Antibody substitutions against a type IV Mrr restriction endonuclease domain

The surface this antibody Fv covers is a patchwork of helix, strands and loops, with nonpolar, polar and charged side chains. It belongs to the target, a restriction endonuclease type IV Mrr domain-containing protein.

Target sequence: MNRSLPESQEHQDLVSMMVRHFEKEGYTAINADIPGMTKPAIIYGTNRNHVPDLTAMKSSTFIILEAETSDTILDDHTTSQWSLFADAARKAGGEFHVVVPKGSRSVAEQRAANLGISIDTIWTPK

Starting design: VH: EVQLVESGGGLVQPGGSLRLSCAASGYDISIARTNWVRQAPGKGLEWMGWIFGGLDLDIYADSVKGRFTFSLDTSKSTAYLQMNSLRAEDTAVYYCARPEERNSLAYWGQGTLVTVSS VL: DIQMTQSPSSLSASVGDRVTITCKASQNINNYLAWYQQKPGKAPKALIYSASSLHSGVPYRFSGSGSGTDFTLTISSLQPEDFATYYCQQVYSLPWTFGQGTKVEIK

In silico complex, binder last:
Amino acid sequence: MNRSLPESQEHQDLVSMMVRHFEKEGYTAINADIPGMTKPAIIYGTNRNHVPDLTAMKSSTFIILEAETSDTILDDHTTSQWSLFADAARKAGGEFHVVVPKGSRSVAEQRAANLGISIDTIWTPK
Amino acid sequence: EVQLVESGGGLVQPGGSLRLSCAASGYDISIARTNWVRQAPGKGLEWMGWIFGGLDLDIYADSVKGRFTFSLDTSKSTAYLQMNSLRAEDTAVYYCARPEERNSLAYWGQGTLVTVSS
Amino acid sequence: DIQMTQSPSSLSASVGDRVTITCKASQNINNYLAWYQQKPGKAPKALIYSASSLHSGVPYRFSGSGSGTDFTLTISSLQPEDFATYYCQQVYSLPWTFGQGTKVEIK
């Protein structure tokens, strides 16, 4: 498995959409793992380390946001990421958010419930 | 188990400098938001600011901006508060604290006393 | 800056009494309000987050309510270990600010 491969265009489009939305809504300190932006800080886990897709501040609240496509929501990699990011957001006093394609909200909600993970906001495109 | 322990307090003359330490255990200090809060004798709590390695960002209350500096040494799991140009009104117990749910300061150290006096 | 004003500044009460402390914000802070308990010579202890949610291990006799600008901490039946000073804090916008404190004393 080659983990250095670029994320899908759909994944990058979701992250870019959230960057534009957060900028429009007055979020600050926006870092995103997409070309032309400052990447978020790496978060160290027990088994695996992950870089969030997006981090930002809404007023004084820290946000970690992860994007998933419909075909990645159920992956083992997503389990590792969501578990780590939800814990890190909580330790920063902040929130863990996810963005998924239109129609995938229920799958994301069910996955979080199955994993015992609290997601503060699930975003979808209009 | 989450613990924070402040150290480095003591007696210092006006105009002097002092560095406080906040040793953290049970979590990764590099992704936590370490707050500093002080309490003058017989007075209430005053928020001084925080340092957040996750955004490479430090924020200061106006009362200390320009005189105090926060820093992190993640290899030692320790936050530092460098205090310069100390004044009598800086006499206080100094706490470090970490937020958890919804920015609330869930974990506090025991505090370290700084006395600024001739 | 958002100012937080607590009332009363102090009160005397007996074990078993219902105690109410209020906290008023100068601007809307939604529910980004925390409550802390502090005993003499000790660090503050977190009681309430998000205006009404109890931190783990906090007795159920403590409760918080309110949103916007007006908030209340209630102790339903005061116990000997509850004599302390209580602080509210807004954590909505920078700078984060504390109320001036409310001292609860034994009658």
């Amino acid at each position: 498995m080659n983990r250095s491969l670029p994320e899908s265009q759909e994944h990058q489009d979701l992250v870019s959409m959230m960057v534009r939305h957060f900028e429009k809504e007055g979020y600050t300190a926006i870092n995103a793992d997409i070309p032309g932006m400052t990447k978020p800080a790496i978060i160290y886990g027990t088994n695996r380390n992950h870089v969030p897709d997006l981090t930002a501040m809404k007023s004084s609240t820290f946000i970690i946001l992860e994007a998933e496509t419909s075909d990645t929501i159920l992956d083992d990699h997503t389990t590792s990421q969501w578990s780590l990011f939800a814990d890190a957001a909580r330790k920063a006093g902040g929130e863990f958010h996810v963005v998924v394609p239109k129609g995938s909200r229920s799958v994301a909600e069910q996955r979080a419930a199955n994993l015992g993970i609290s997601i503060d906001t699930i975003w979808t495109p209009k | 188990e989450v613990q924070l322990v402040e150290s480095g307090g003591g007696l210092v003359q006006p105009g002097g400098s002092l560095r406080l330490s906040c040793a953290a255990s049970g979590y990764d200090i590099s992704i936590a938001r370490t707050n500093w809060v002080r309490q003058a004798p017989g007075k209430g709590l005053e928020w001084m600011g925080w340092i957040f390695g996750g955004l490479d960002l430090d924020i200061y209350a106006d009362s200390v901006k320009g005189r105090f500096t926060f820093s992190l040494d993640t290899s030692k799991s320790t936050a530092y508060l460098q205090m310069n140009s100390l004044r009598a009104e800086d006499t206080a117990v100094y706490y470090c604290a970490r937020p958890e749910e919804r920015n609330s300061l869930a974990y506090w150290g025991q505090g370290t006393l700084v006395t600024v006096s001739s | 800056d958002i100012q937080m004003t607590q009332s009363p500044s102090s009160l005397s009460a007996s074990v078993g009494d219902r105690v109410t402390i209020t906290c008023k914000a100068s601007q809307n802070i939604n529910n980004y309000l925390a409550w802390y308990q502090q005993k003499p010579g000790k660090a503050p202890k977190a009681l309430i987050y998000s205006a009404s949610s109890l931190h783990s291990g906090v007795p159920y006799r403590f409760s918080g309510s309110g949103s916007g600008t007006d908030f209340t901490l209630t102790i339903s039946s005061l116990q000997p270990e509850d004599f302390a000073t209580y602080y509210c804090q807004q954590v909505y916008s920078l700078p984060w600010t504390f109320g001036q404190g409310t001292k609860v004393e034994i009658k």

Every structure and verdict here is a computational prediction, not a laboratory measurement. Binder residues are marked VH or VL and numbered sequentially along each chain; unmarked residues are the target's. Each mutant is made from, and compared with, the incumbent, the best design so far.

1. Q: VL Leu94Asp: good idea or bad idea for binding? A: Good idea; predicted affinity rises sharply. Leucine only rests against Ser60, whereas aspartate hydrogen-bonds to it through both side chain and backbone. Some neighboring hydrogen bonds shift or vanish, but a polar partner seems to suit this loop serine better. This mutant becomes the incumbent.

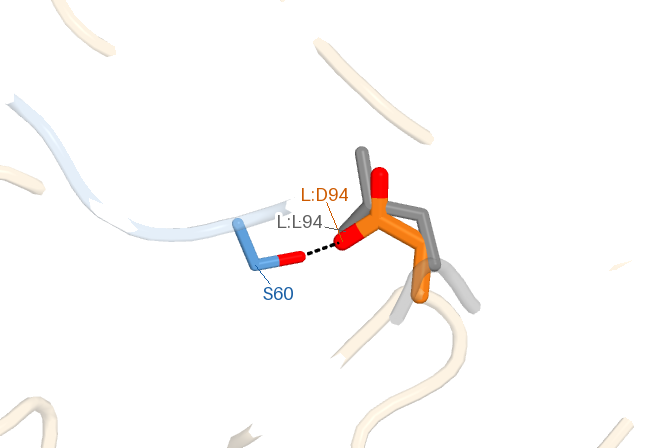
VL Leu94Asp is shown at Ser60, with the old side chain gray, the new one orange and the target blue. Here and below, any dashes link polar atoms that lie close in one sampled model; a bond that most other predictions lack is treated as absent in the text.

2. Q: Is VH Arg102Gly harmful or helpful? A: Very harmful, by the prediction. Arginine forms salt bridges with Glu95 and Asp120, while glycine merely grazes Gly93. Leaving that acidic pair without its positive partner probably explains the drop, and the incumbent stays.

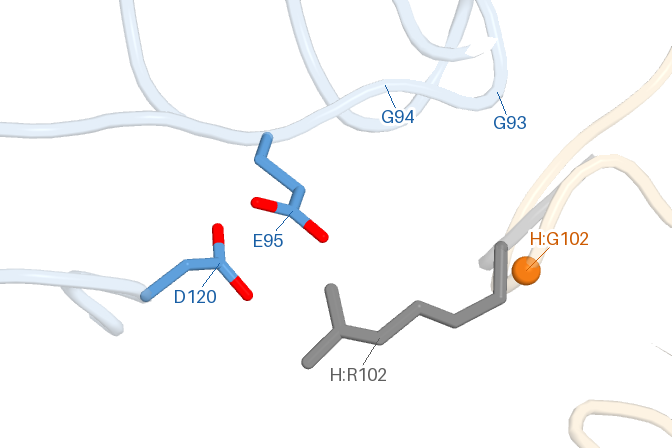
VH Arg102Gly is shown with Gly93, Glu95 and Asp120.

3. Q: Does VH Glu101Tyr raise binding? A: It doesn't; predicted binding is about flat. Both side chains lie against Arg90, and the glutamate has no salt bridge to lose, so its charge seems dispensable. The substitution is not kept.

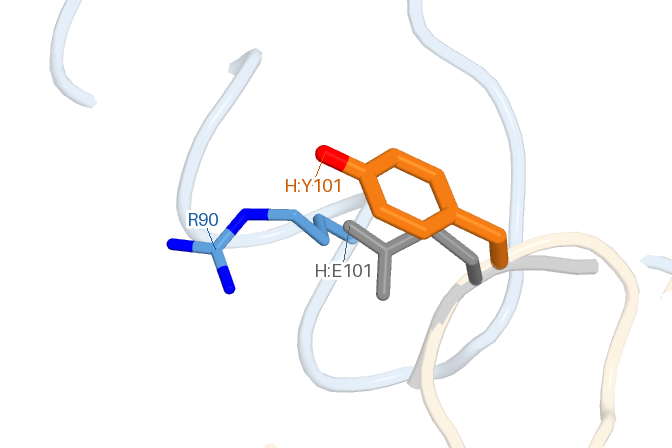
VH Glu101Tyr is shown beside Arg90.

4. Q: Would you say VH Leu55Ser pushes affinity up or down? A: Far down, as modelled. Leucine lies across Ala29, Met57 and Phe62, but serine reaches only Met57. A small polar side chain probably covers this greasy patch poorly, so leucine stays.

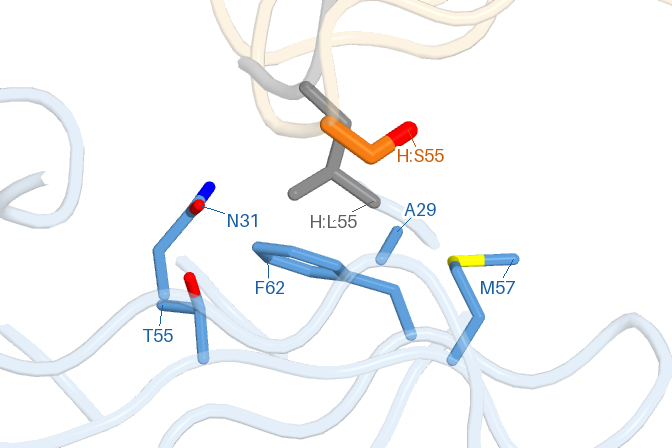
VH Leu55Ser is shown with Ala29, Met57 and Phe62.

5. Q: What is the verdict on VH Leu55Ile/VL Tyr32Arg/VL Asp94Glu: tighter, looser or the same? A: Looser, by the prediction. Isoleucine keeps Met57 and Phe62 but misses Ala29, and arginine turns a hydrogen bond with Glu95 into a salt bridge. Glutamate still bonds to Ser60, though no longer through its backbone. No substitution can be blamed alone, and the incumbent stays.

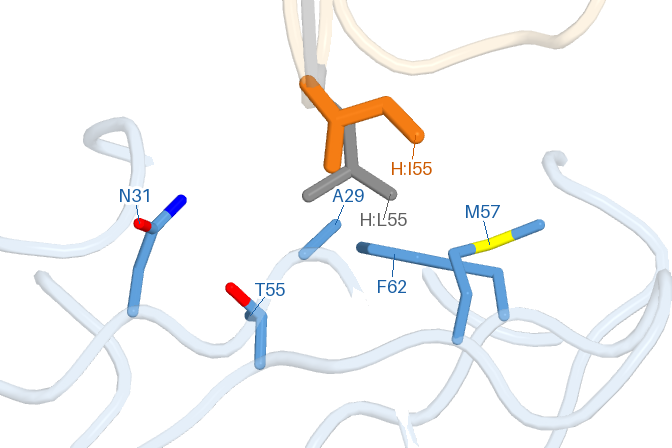
VH Leu55Ile is shown with Ala29, Met57 and Phe62.

6. Q: Is the VH Arg33Pro/VH Gly54Leu/VL Val91Gly mutant a stronger binder? A: Yes, it is predicted to be much stronger. Proline trades arginine's hydrogen bond to the Ser60 backbone for packing against Ala92. Leucine covers Ala41, Ile43 and Phe62, where glycine only brushed Ala41, and VL position 91 remains marginal. VH Trp50 also gains a hydrogen bond to Ser60. Added nonpolar burial is a plausible cause, though no substitution is tested alone. All three enter the incumbent.

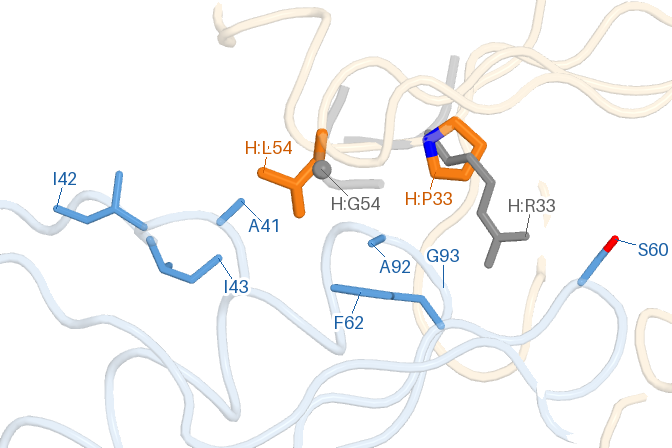
VH Arg33Pro/VH Gly54Leu is shown with Ala41, Ile43, Ser60, Phe62 and Ala92.

7. Q: VH Arg98Tyr/VL Tyr32His/VL Tyr92Arg: good idea or bad idea? A: Bad idea; predicted binding drops. VL Tyr32 leans on Thr61 and hydrogen-bonds to Glu95, while the shorter histidine only skims Thr61. The other two positions make little contact before or after. The lost reach may matter, but the effects cannot be separated. The incumbent stays.

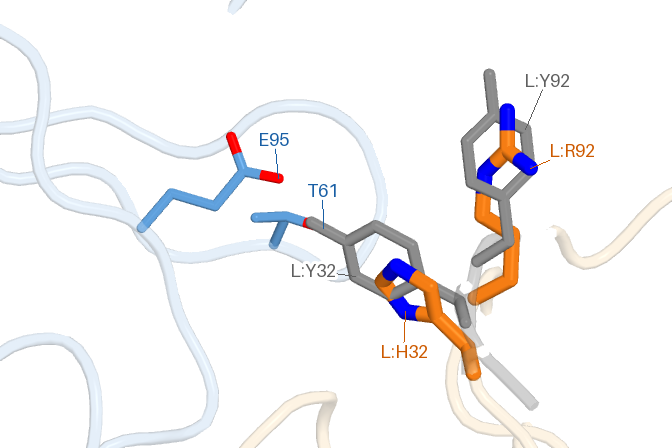
VL Tyr32His/VL Tyr92Arg is shown with Thr61 and Glu95.

8. Q: Is VH Ala32Val/VH Phe52His/VL Asp94Gly harmful or helpful? A: Very harmful, the prediction suggests. The mutant cannot be placed reliably on the target, so its contacts are unknown. It gives up the phenylalanine lying against Phe62 and the aspartate bonding to Ser59 and Ser60, either of which could matter. Nothing is carried forward.

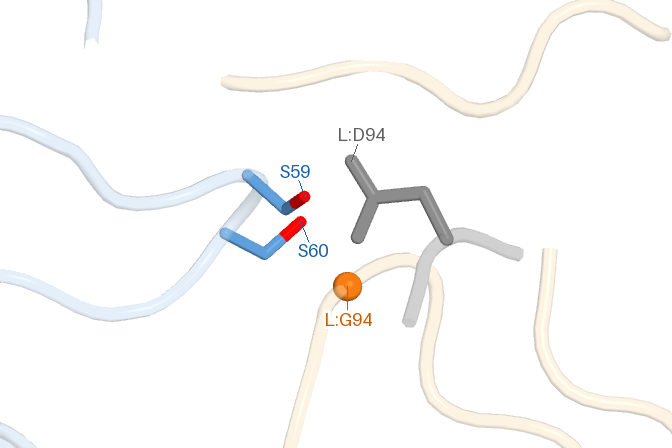
VL Asp94Gly is shown with Ser59 and Ser60.

9. Q: Does VH Asn103His raise binding? A: It doesn't; computed binding stays about level. Histidine preserves the hydrogen bond to Thr61 and the backbone pairing with Gly93, and exchanges a bond to the Ser60 backbone for one to Glu95. The trade appears even, and asparagine stays.

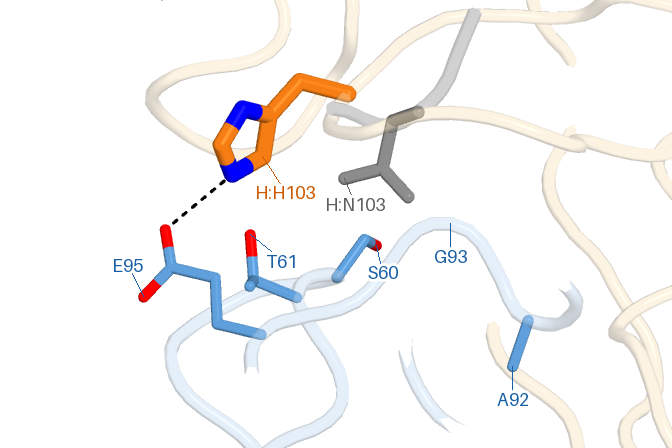
VH Asn103His is shown with Ser60, Thr61, Gly93 and Glu95.

10. Q: Which way does VH Ile31Val/VH Ala32Phe/VH Glu100Asp push affinity? A: Steeply down, as predicted. Valine remains peripheral, phenylalanine presses against Lys91 and Ala92, and aspartate retains the Arg90 salt bridge, none of which explains the fall. Elsewhere VH Trp50 loses Ser60 and VH Pro99 loses Gly93, so the interface may be shifted. The incumbent stays.

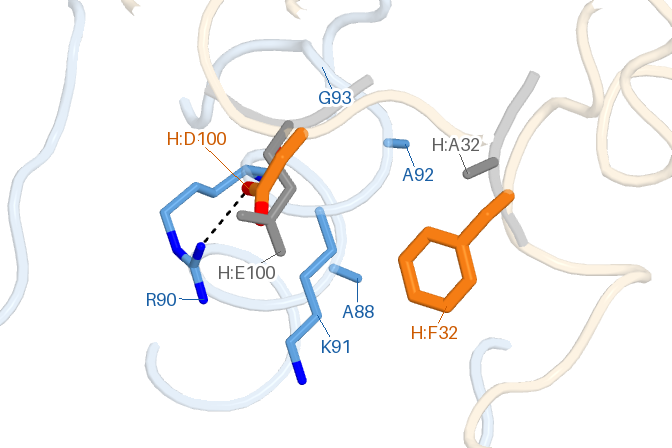
VH Glu100Asp/VH Ala32Phe is shown with Arg90, Lys91 and Ala92.

11. Q: Your verdict on VH Pro99Val: tighter, looser or the same? A: Looser, as modelled. Valine keeps the Gly93 contact and adds Ala92, but VH Arg102 loses its Glu95 salt bridge and VH Trp50 leaves Ser60. Proline's rigid ring may hold CDR-H3 in a useful shape, and it is retained.

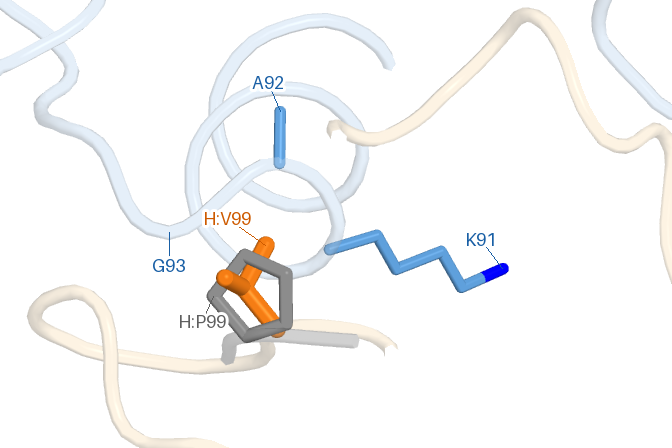
VH Pro99Val is shown with Lys91, Ala92 and Gly93.

12. Q: Is VH Leu54Tyr/VH Leu57Glu/VL Asp94Pro a stronger binder? A: No, it is expected to be weaker. Tyrosine keeps leucine's partners, adds Thr55 and hydrogen-bonds to the Ala41 backbone, while VH position 57 stays at the fringe. Proline sits against Ser60 without aspartate's hydrogen bonds to Ser59 and Ser60. That loss may outweigh the gains, though it is not isolated here. The incumbent stays.

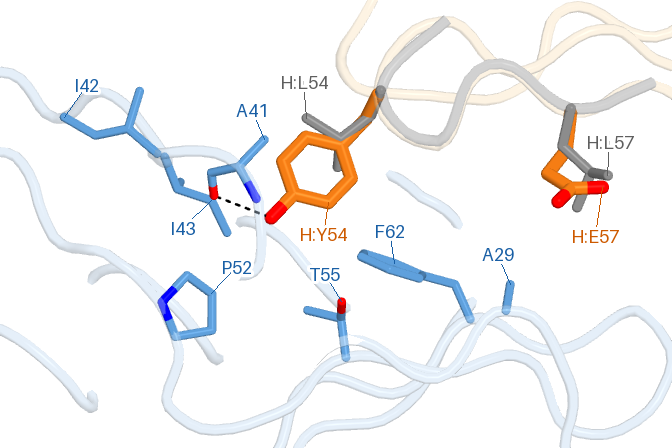
VH Leu54Tyr/VH Leu57Glu is shown with Ala29, Ala41, Ile43, Thr55 and Phe62.

13. Q: VH Ala32Trp/VH Arg98Gln/VH Glu100Trp: good idea or bad idea? A: Bad idea; predicted binding drops sharply. VH Trp32 spreads over Ala88, Lys91 and Ala92, and glutamine finds no lasting partner. VH Trp100 touches Arg90 but cannot form a salt bridge, and VH Arg102 loses its bridge to Glu95. Extra bulk apparently fails to replace charge pairing, and the mutant is set aside.

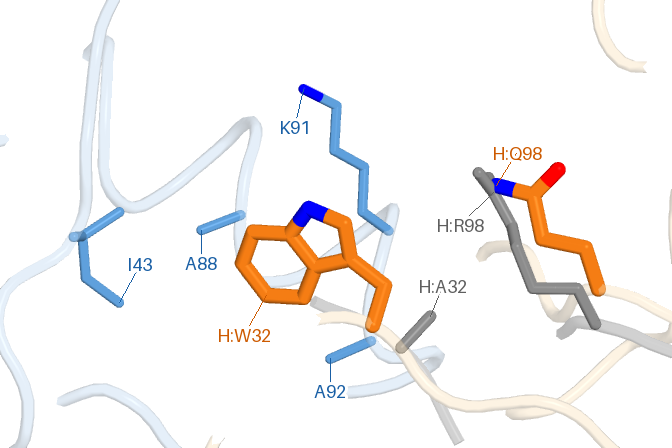
VH Ala32Trp/VH Arg98Gln is shown with Ala88, Lys91 and Ala92.

14. Q: Is VH Phe52Met/VH Leu57Glu/VL Asp94Glu harmful or helpful? A: Very harmful, according to the computation. Methionine still meets Phe62, and VH position 57 remains marginal. VL Glu94 bonds to Ser60 through its backbone but lacks aspartate's side-chain bonds to Ser59 and Ser60. The longer acid may fit poorly, and the missing aromatic ring could contribute too. The incumbent stays.

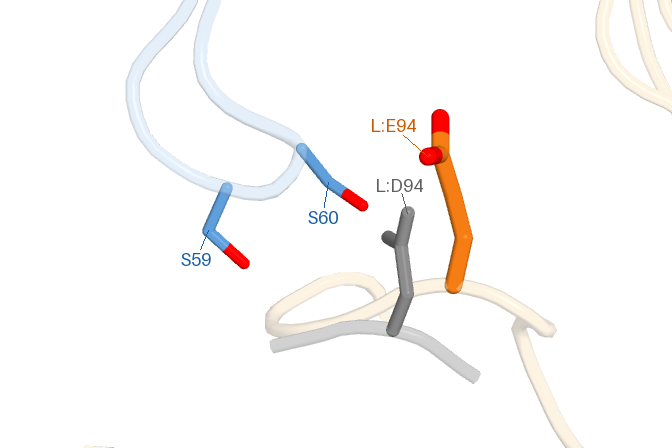
VL Asp94Glu is shown with Ser59 and Ser60.

15. Q: Tighter, looser or the same for VH Pro33Ser/VH Leu54His/VL Tyr92Arg? A: Much looser, by the prediction. Serine loses proline's contact with Ala92. Histidine meets the same Ala41, Ile43 and Phe62 as leucine, but its polar ring probably suits them less. VL Arg92 gains backbone hydrogen bonds to Ser59 and Ser60, apparently without compensating. None is kept.

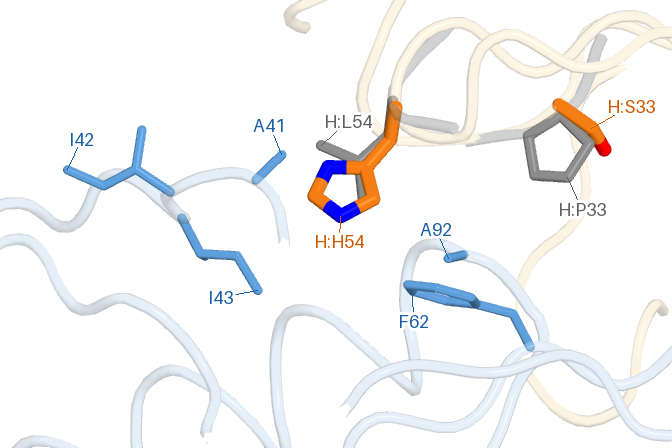
VH Leu54His/VH Pro33Ser is shown with Ala41, Ile43, Phe62 and Ala92.

16. Q: Is the VL Ser93Tyr mutant a stronger binder? A: No, it is predicted to bind about as well. Either side chain only brushes Ser59, so the ring seems to have little to engage. Serine stays.

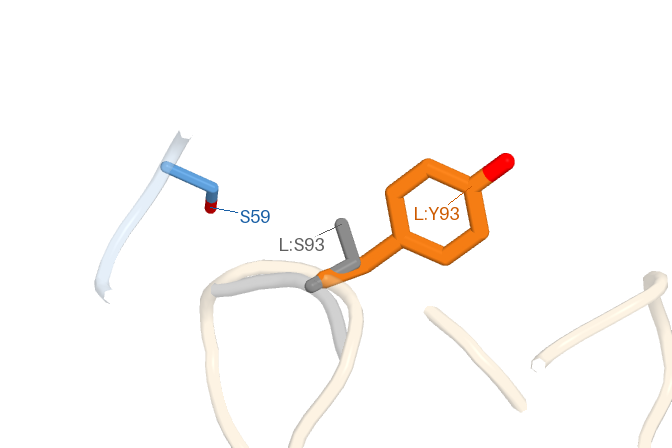
VL Ser93Tyr is shown beside Ser59.

17. Q: VH Pro33Phe/VH Leu57Gln/VL Tyr32Leu: good idea or bad idea? A: Bad idea; modelled binding falls a long way. Phenylalanine reaches Met57 and Phe62 as well as Ala92, but VH Trp50 loses Ser60 and VH Leu54 loses Ala41, perhaps through crowding. Glutamine makes no consistent contact, and VL Leu32 lacks tyrosine's hydrogen bond to Glu95. The blame may be shared, and the incumbent stays.

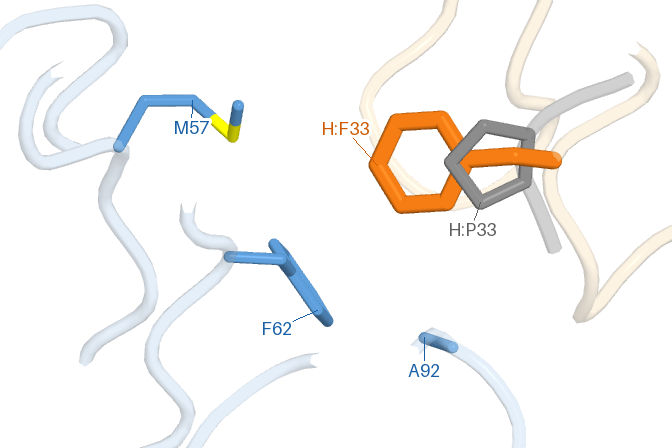
VH Pro33Phe is shown with Met57, Phe62 and Ala92.

The overall best is mutant 6, which carries VH Arg33Pro/VH Gly54Leu/VL Val91Gly/VL Leu94Asp. It is predicted to bind far better than the starting design, and its interface is modelled with confidence.

Final design: VH: EVQLVESGGGLVQPGGSLRLSCAASGYDISIAPTNWVRQAPGKGLEWMGWIFGLLDLDIYADSVKGRFTFSLDTSKSTAYLQMNSLRAEDTAVYYCARPEERNSLAYWGQGTLVTVSS VL: DIQMTQSPSSLSASVGDRVTITCKASQNINNYLAWYQQKPGKAPKALIYSASSLHSGVPYRFSGSGSGTDFTLTISSLQPEDFATYYCQQGYSDPWTFGQGTKVEIK

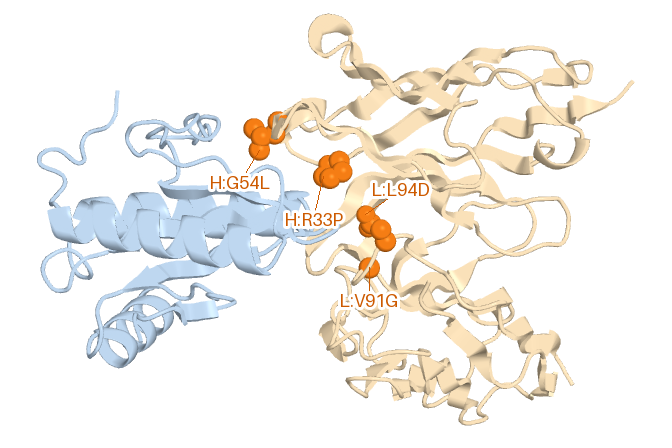
The final complex is shown with the target pale blue, the binder pale orange and the side chains that differ from the start as orange spheres.

The predictions favor nonpolar cover over Ala41, Ile43, Met57 and Phe62, supplied by VH Trp50, VH Phe52, VH Leu54 and VH Leu55, with a compact VH Pro33 against Ala92. The stretch from Ser59 to Thr61 favors hydrogen-bonding partners, most clearly the short acid VL Asp94, supported by VH Trp50 and by asparagine or histidine at VH position 103. Charges are best paired, VH Arg102 with Glu95 and Asp120 and probably VH Glu100 with Arg90. VH Pro99 may shape their loop, and VL Tyr32 adds a hydrogen bond to Glu95.

The predictions disfavor removing the VH Arg102 side chain, putting serine at VH position 55 or swapping VH Pro99 for valine. On the less certain evidence of combined substitutions, they also disfavor large aromatics at VH positions 32 and 33, polar rings at VH positions 52 and 54, and replacing VL Tyr32 or VL Asp94. Tyrosine is tolerated at VH position 101 and VL position 93 but brings no predicted gain, and new contacts are no assurance of improvement when they come at the cost of salt bridges or hydrogen bonds.